# Sequence changes in a minibinder against a Thermococcaceae cell division protein

The target was a cell division protein from Thermococcaceae.

Target sequence: MGKETSIVEKLELVIPGFHGYKKKELIREDDRLVRGKVADTLALARREMERALQRCAMVGCAQMVAIDNLRKKLMALESRVRHAEAGYRGYFDRVKFKEEELNRLLEYDAKMIELAEEILNEVKALNGQIANPQALGMAVLNLDDKLINFEEVLGKRMSFAAGE

Starting binder sequence: MNVDQAKKVFAKALRESGDPDDTIITLSKLYVGAAEEESSPEEFEEFKANLRELLENEYGDSPEIAEFIEEFFG

This is the structural model for those sequences.
Amino acid sequence: MGKETSIVEKLELVIPGFHGYKKKELIREDDRLVRGKVADTLALARREMERALQRCAMVGCAQMVAIDNLRKKLMALESRVRHAEAGYRGYFDRVKFKEEELNRLLEYDAKMIELAEEILNEVKALNGQIANPQALGMAVLNLDDKLINFEEVLGKRMSFAAGE
Amino acid sequence: MNVDQAKKVFAKALRESGDPDDTIITLSKLYVGAAEEESSPEEFEEFKANLRELLENEYGDSPEIAEFIEEFFG
């Protein structure tokens, strides 16, 4: 079993209707499905972040401004994922795709899905630490690291789809 | 609830937020919501009046915050 087959199987489990970029007439739809799943996962993380900020306001936690800054970064990434197609410059309108191009898309997609879930889990962990200043400080740093990593992968995928 | 905590946090937002006006507006809404949930009607109205005064006196030179004050507090 090749690495690409394993990736497709994993993505099909979490993205209803995903065709694995195996049906050329549906490649654009597959891109939209992946981005929709990623953006929806980030939206869940954003909502958890908003609840964390509310709890911080109630109890007076030490990281309130830092949490608000991370909330804004997360919102920006969610928006960039949803509207990424605007930067593609017709990449997905092509009739023919090389296998290696589609395999690179699969790799970026798998990483974005993975990182989006890690972000959601880290925000949930942050919510559990509002009353613990040391643990909350670590959760803020961990979340920032994951947002940076996600932004890097998203940027690479967008550059790839823009023909760079 | 009193506005001393908000005053300290807003000062920190000026130093540490990438968009301090947005942070101050966002946190003001959250503090008002928390006060409404935790306070008697009289305490809540006092908190709102004190928060409005803080925003007007310390941050009212910002057009964005001045507009927020008008819209949110009436």

All structures and outcomes were computed rather than measured, with each change judged by how a structure prediction model scored the interface.

1. Q5F, in the binder's first helix, was far inferior to the starting design by the score. The glutamine had only grazed target residues C56, A57 and G60, and with phenylalanine the model could no longer place the binder reliably. A rigid aromatic ring may have been too bulky for this edge of the site. The starting design remained the current lead.

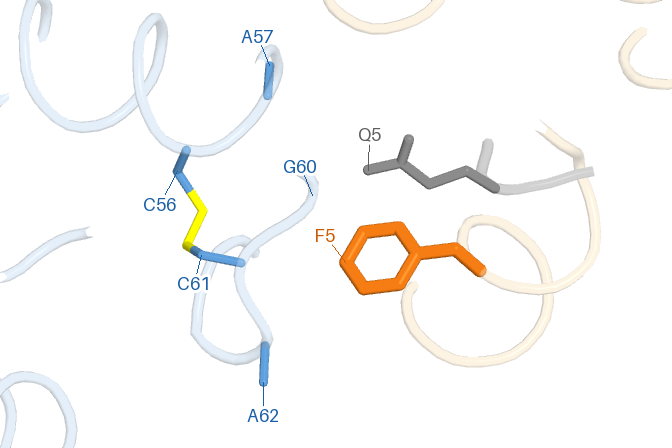
Q5F beside target residues C56, A57, G60, C61 and A62, with the old side chain in gray, the new one in orange and the target's residues in blue. Only one of the repeated predictions is pictured each time, with dashes for its possible hydrogen bonds; only those that persist from model to model count as bonds in the text.

2. E16N, further along helix 1, was predicted to bind much more weakly and was dropped. E16 had hydrogen-bonded through its backbone to target N69, whereas the variant had no dependable binding mode. Asparagine offers the same backbone groups, so that contact did not explain the loss. Its poorer helix propensity may have unsettled the segment.

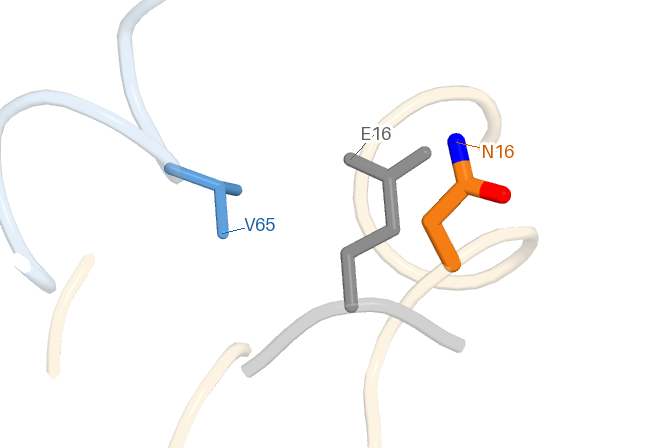
E16N, shown with target residue V65.

3. E38L, in helix 2, was superior by the score and became the current lead. Both glutamate and leucine lay against target M58. The partner stayed the same, so the gain probably came from better-matched chemistry: leucine can cover a nonpolar methionine side chain without drawing a charge away from water.

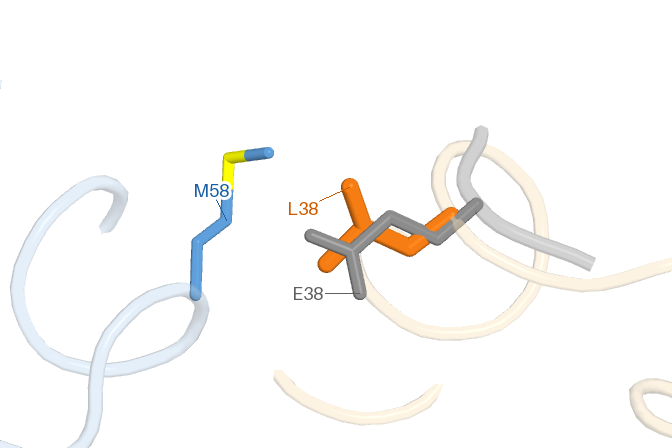
E38L next to target residue M58.

4. With A13V in helix 1, predicted binding was much weaker than for the current lead, and the alanine stayed. It had made only glancing contact with target V65, and the valine variant could not be positioned with confidence. Valine is larger, branches close to the backbone and suits helices less well, any of which might have disturbed this part of the binder.

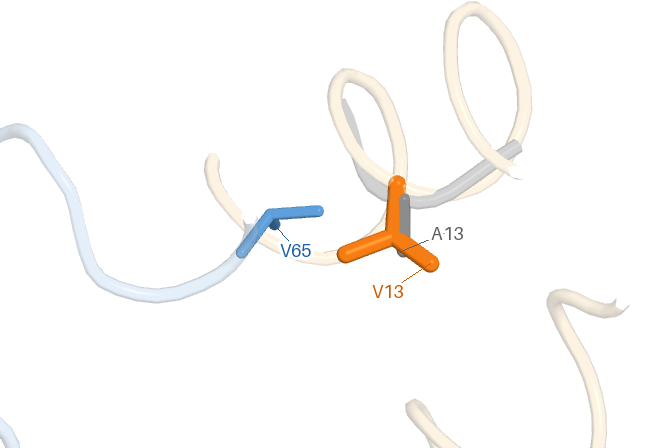
A13V near target V65, with the variant laid onto the earlier design's pose.

5. Q5S, in helix 1, left the score essentially unchanged and was not carried forward. The glutamine had brushed target C56, A57, G60 and C61, while serine made no persistent contact. Those light touches were apparently dispensable. Taken with round 1, this suggested that the trouble with phenylalanine lay more in the added ring than in the missing glutamine.

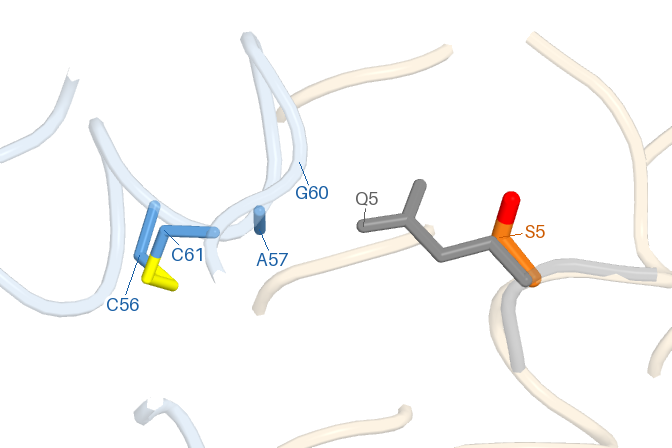
Q5S with target residues C56, A57, G60 and C61.

6. D19E, in the loop between helices 1 and 2, scored as far inferior and was set aside. In the current lead the aspartate only just reached target K72, and with glutamate no convincing complex emerged. The charge was conserved, and so faint a contact hardly accounted for the result. The shorter aspartate may have helped shape the turn into helix 2.

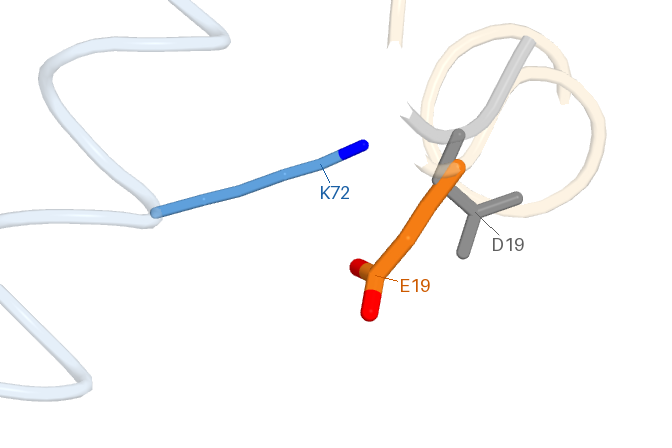
D19E beside target residue K72.

7. The helix 2 change T23G was predicted to bind far more weakly and was not kept. The threonine had hydrogen-bonded to target D68 and K72 and rested against D68, while the glycine variant's placement was uncertain. Glycine removes both the hydroxyl and the packing surface, and it also loosens a helix, so lost contacts and lost rigidity could both have contributed.

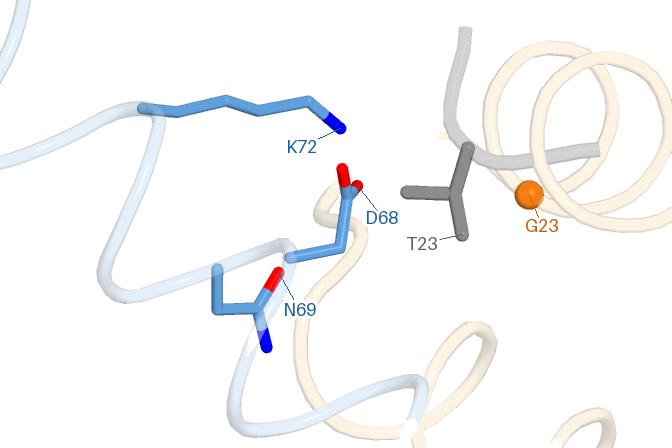
T23G superimposed on the earlier design's pose, with target D68, N69 and K72.

8. G18P, in the loop after helix 1, was predicted to bind more tightly and joined E38L in the current lead. Glycine had lightly touched target N69, and proline did the same while also grazing K72. That small difference seemed insufficient to explain the gain. More plausibly, replacing the most flexible residue with the most constrained one held the loop in a shape suited to the target.

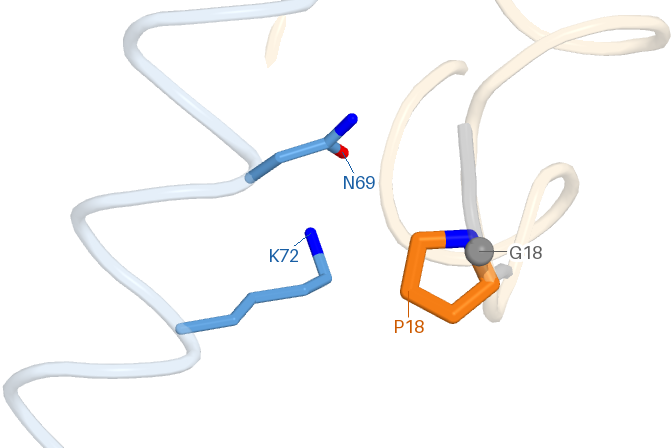
G18P near target residues N69 and K72.

9. L27R, in helix 2, was greatly inferior by the score, so the current lead stood. Leucine had packed against target M64, and with arginine the model found no trustworthy arrangement of the two chains. The likely cost was placing a charged, strongly hydrated group against a nonpolar part of the target.

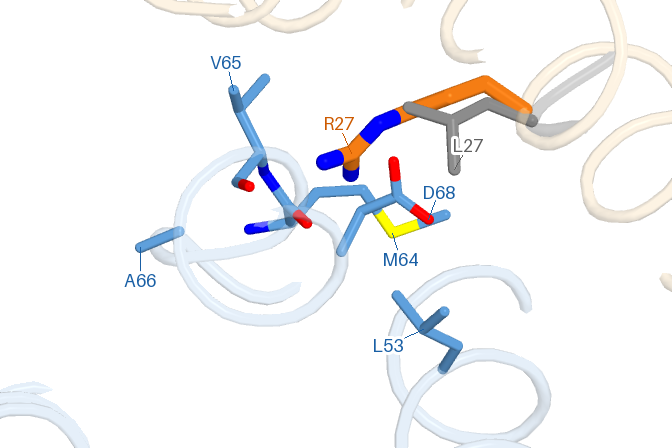
L27R laid onto the earlier design's pose, among target L53, M64, V65, A66 and D68.

10. L27F, at the same position, was superior by the score and was added to the current lead. Where leucine had rested on target M64, phenylalanine reached across L53, M64, V65 and D68. Elsewhere, binder K12 gained a hydrogen bond to the backbone of target A62, and binder V9 lost its packing against M64. Alongside the arginine result, this pointed to a largely hydrophobic patch with room for a broader nonpolar side chain.

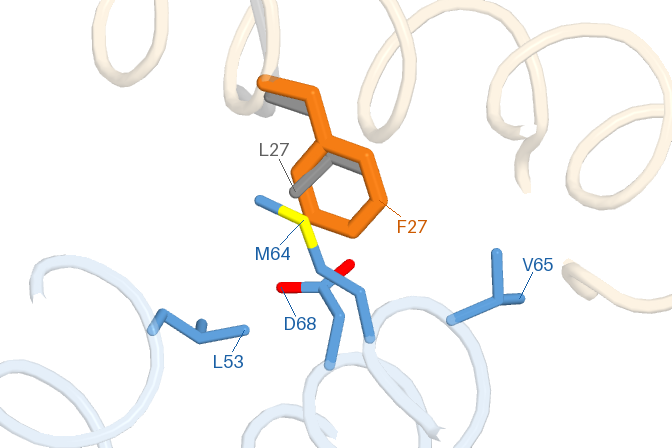
L27F with target residues L53, M64, V65 and D68.

11. For T23K, in helix 2, the prediction was much weaker binding, and the change was discarded. Threonine's hydrogen bonds to target D68 and K72 gave way to a complex too uncertain to interpret. Lysine might in principle pair with D68, but it would also bring a positive charge near K72, and it was probably too long for the space that threonine occupied.

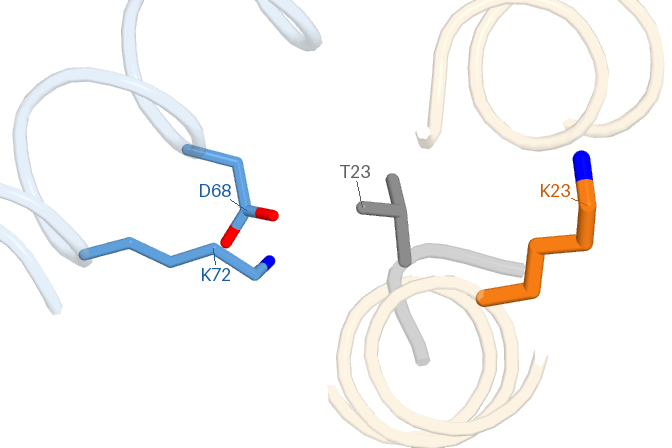
T23K overlaid on the earlier design's pose, beside target D68 and K72.

12. L30Q, in helix 2, came out far inferior by the score and was not retained. Like leucine, glutamine lay against target L53 and Q54, and it added a hydrogen bond to the Q54 backbone. The contacts alone therefore did not explain the drop. A partly buried amide gives up bonds to water, and the new bond may not have repaid that cost or replaced leucine's hydrophobic surface.

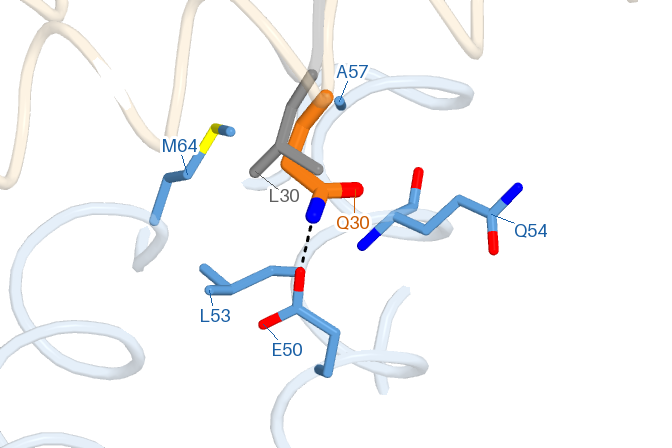
L30Q among target residues E50, L53, Q54, A57 and M64.

13. F44Y, in helix 3, scored about level with the current lead, which was left as it was. Neither ring made lasting contact with the target, consistent with an added hydroxyl mattering little there. The hydrogen bond from binder K12 to the target A62 backbone disappeared without evident cost, suggesting that it contributed little.

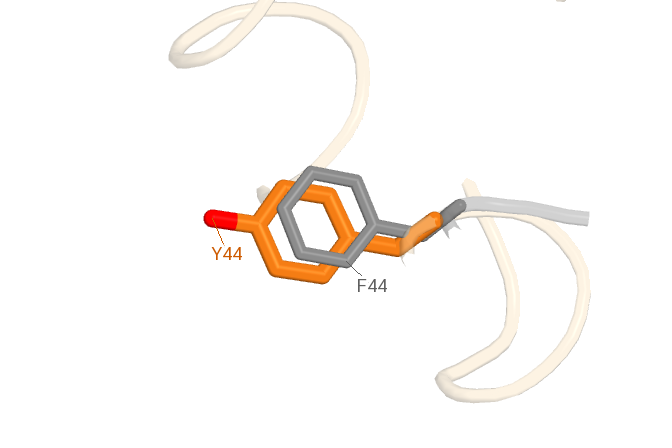
F44Y, with no target residue close enough to be drawn.

14. L30M, in helix 2, was predicted to bind more weakly, and leucine was kept. Methionine preserved the packing against target L53 and Q54 and made a backbone hydrogen bond to Q54, while binder K12 lost its bond to target A62. The penalty was smaller than for glutamine. That order fitted a site preferring a nonpolar side chain, with leucine's compact shape suiting it better than a flexible, unbranched one.

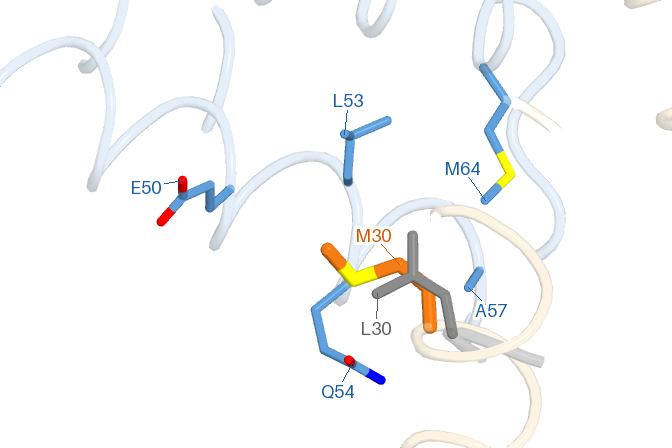
L30M, shown with target E50, L53, Q54, A57 and M64.

15. S17Y, in the loop after helix 1, proved far inferior by the score and went no further. Serine had only skimmed target V65 and N69, whereas tyrosine packed against both and hydrogen-bonded to their backbones. However, binder K12 and E16 lost their bonds to target A62 and N69, respectively, and binder D22 no longer sat near the like charge of target D68. The large ring seemed to have gained its contacts by displacing the surrounding interface.

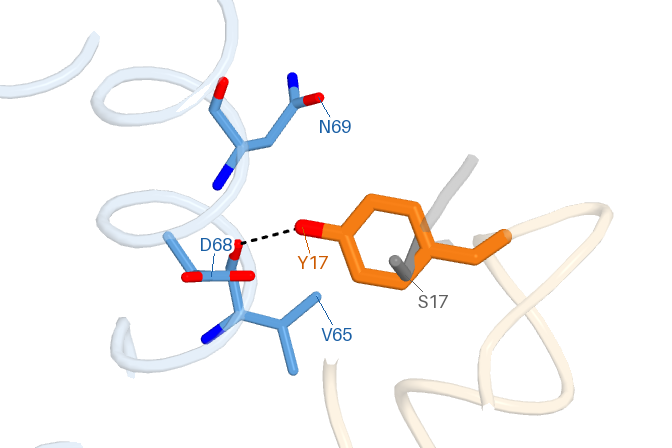
S17Y beside target residues V65, D68 and N69.

16. With T23H in helix 2, the design was predicted to bind much more weakly, so threonine remained. Histidine kept the hydrogen bonds to target D68 and K72, added another to N69 and leaned on D68. Binder L30 gained contact with target M64, while binder E16 lost its backbone bond to N69. These contacts did not readily explain so large a loss. With glycine and lysine also disfavored, the position appeared to need threonine's small size as well as its polarity.

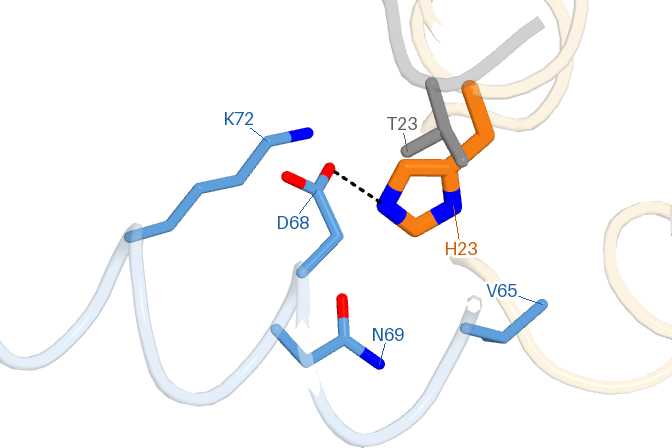
T23H with target residues V65, D68, N69 and K72.

17. A34Y, in helix 2, was much inferior to the current lead by the score and was left out. Alanine had nestled against target A57 and M58. Tyrosine kept only the M58 contact, and binder L38, a helical turn away, lost its own packing on that methionine. The ring probably acted as a wedge where a methyl group had let the helices approach closely.

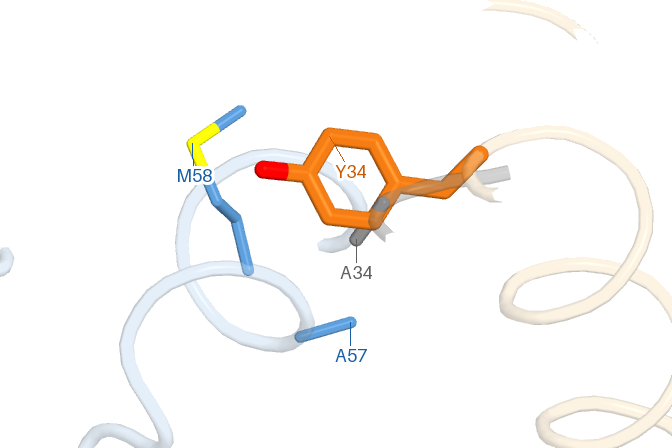
A34Y next to target residues A57 and M58.

18. L38F, in helix 2, gave far weaker predicted binding and was not adopted. Leucine had sat against target M58, but the phenylalanine variant had no well-defined position on the target. Since leucine was also superior to glutamate here, the site seemed to favor a nonpolar side chain of moderate size, with an aromatic ring perhaps too large or too rigid.

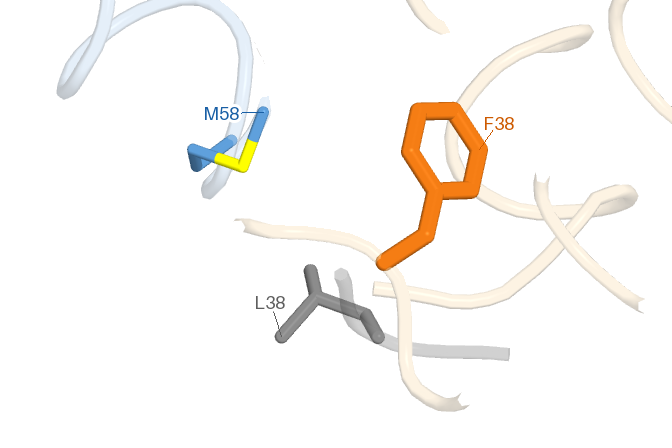
L38F beside target residue M58.

The best design of the series carried G18P/L27F/E38L. It was far superior to the starting design by the score, and its interface was predicted with confidence.

Final binder sequence: MNVDQAKKVFAKALRESPDPDDTIITFSKLYVGAAEELSSPEEFEEFKANLRELLENEYGDSPEIAEFIEEFFG

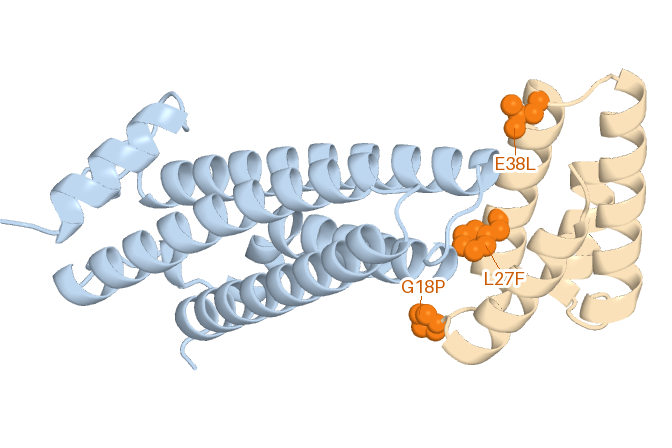
The whole final complex, with the target in pale blue, the binder in pale orange and the side chains changed by G18P/L27F/E38L as orange spheres.

The predictions favored a binder that laid a nonpolar face of helix 2 across target L53, A57, M58, M64 and V65, with each side chain sized to its place. On the binder, that meant phenylalanine at 27, leucine at 30 and 38, and a small alanine at 34. Binder Y31 packed against target A57 and M64, and binder E37 against M58, though neither was varied.

At the polar end of the site, the predictions favored threonine at binder position 23, hydrogen-bonded to target D68 and K72, beside an untested salt bridge from binder D22 to K72. They also favored keeping binder A13, E16, S17 and D19 and placing proline at 18, probably in part to maintain the shape of helix 1 and its following loop. Serine at 5 and tyrosine at 44 were tolerated without benefit.

The changes to avoid, by these predictions, were charged or polar side chains at binder positions 27, 30 and 38, added bulk at 5, 13, 17, 23 and 34, glycine at 23 and an aromatic ring at 38. Extra modelled hydrogen bonds at 17, 23 and 30 all came with weaker predicted binding, so a good match in size and polarity appeared to matter more to this target than additional contacts.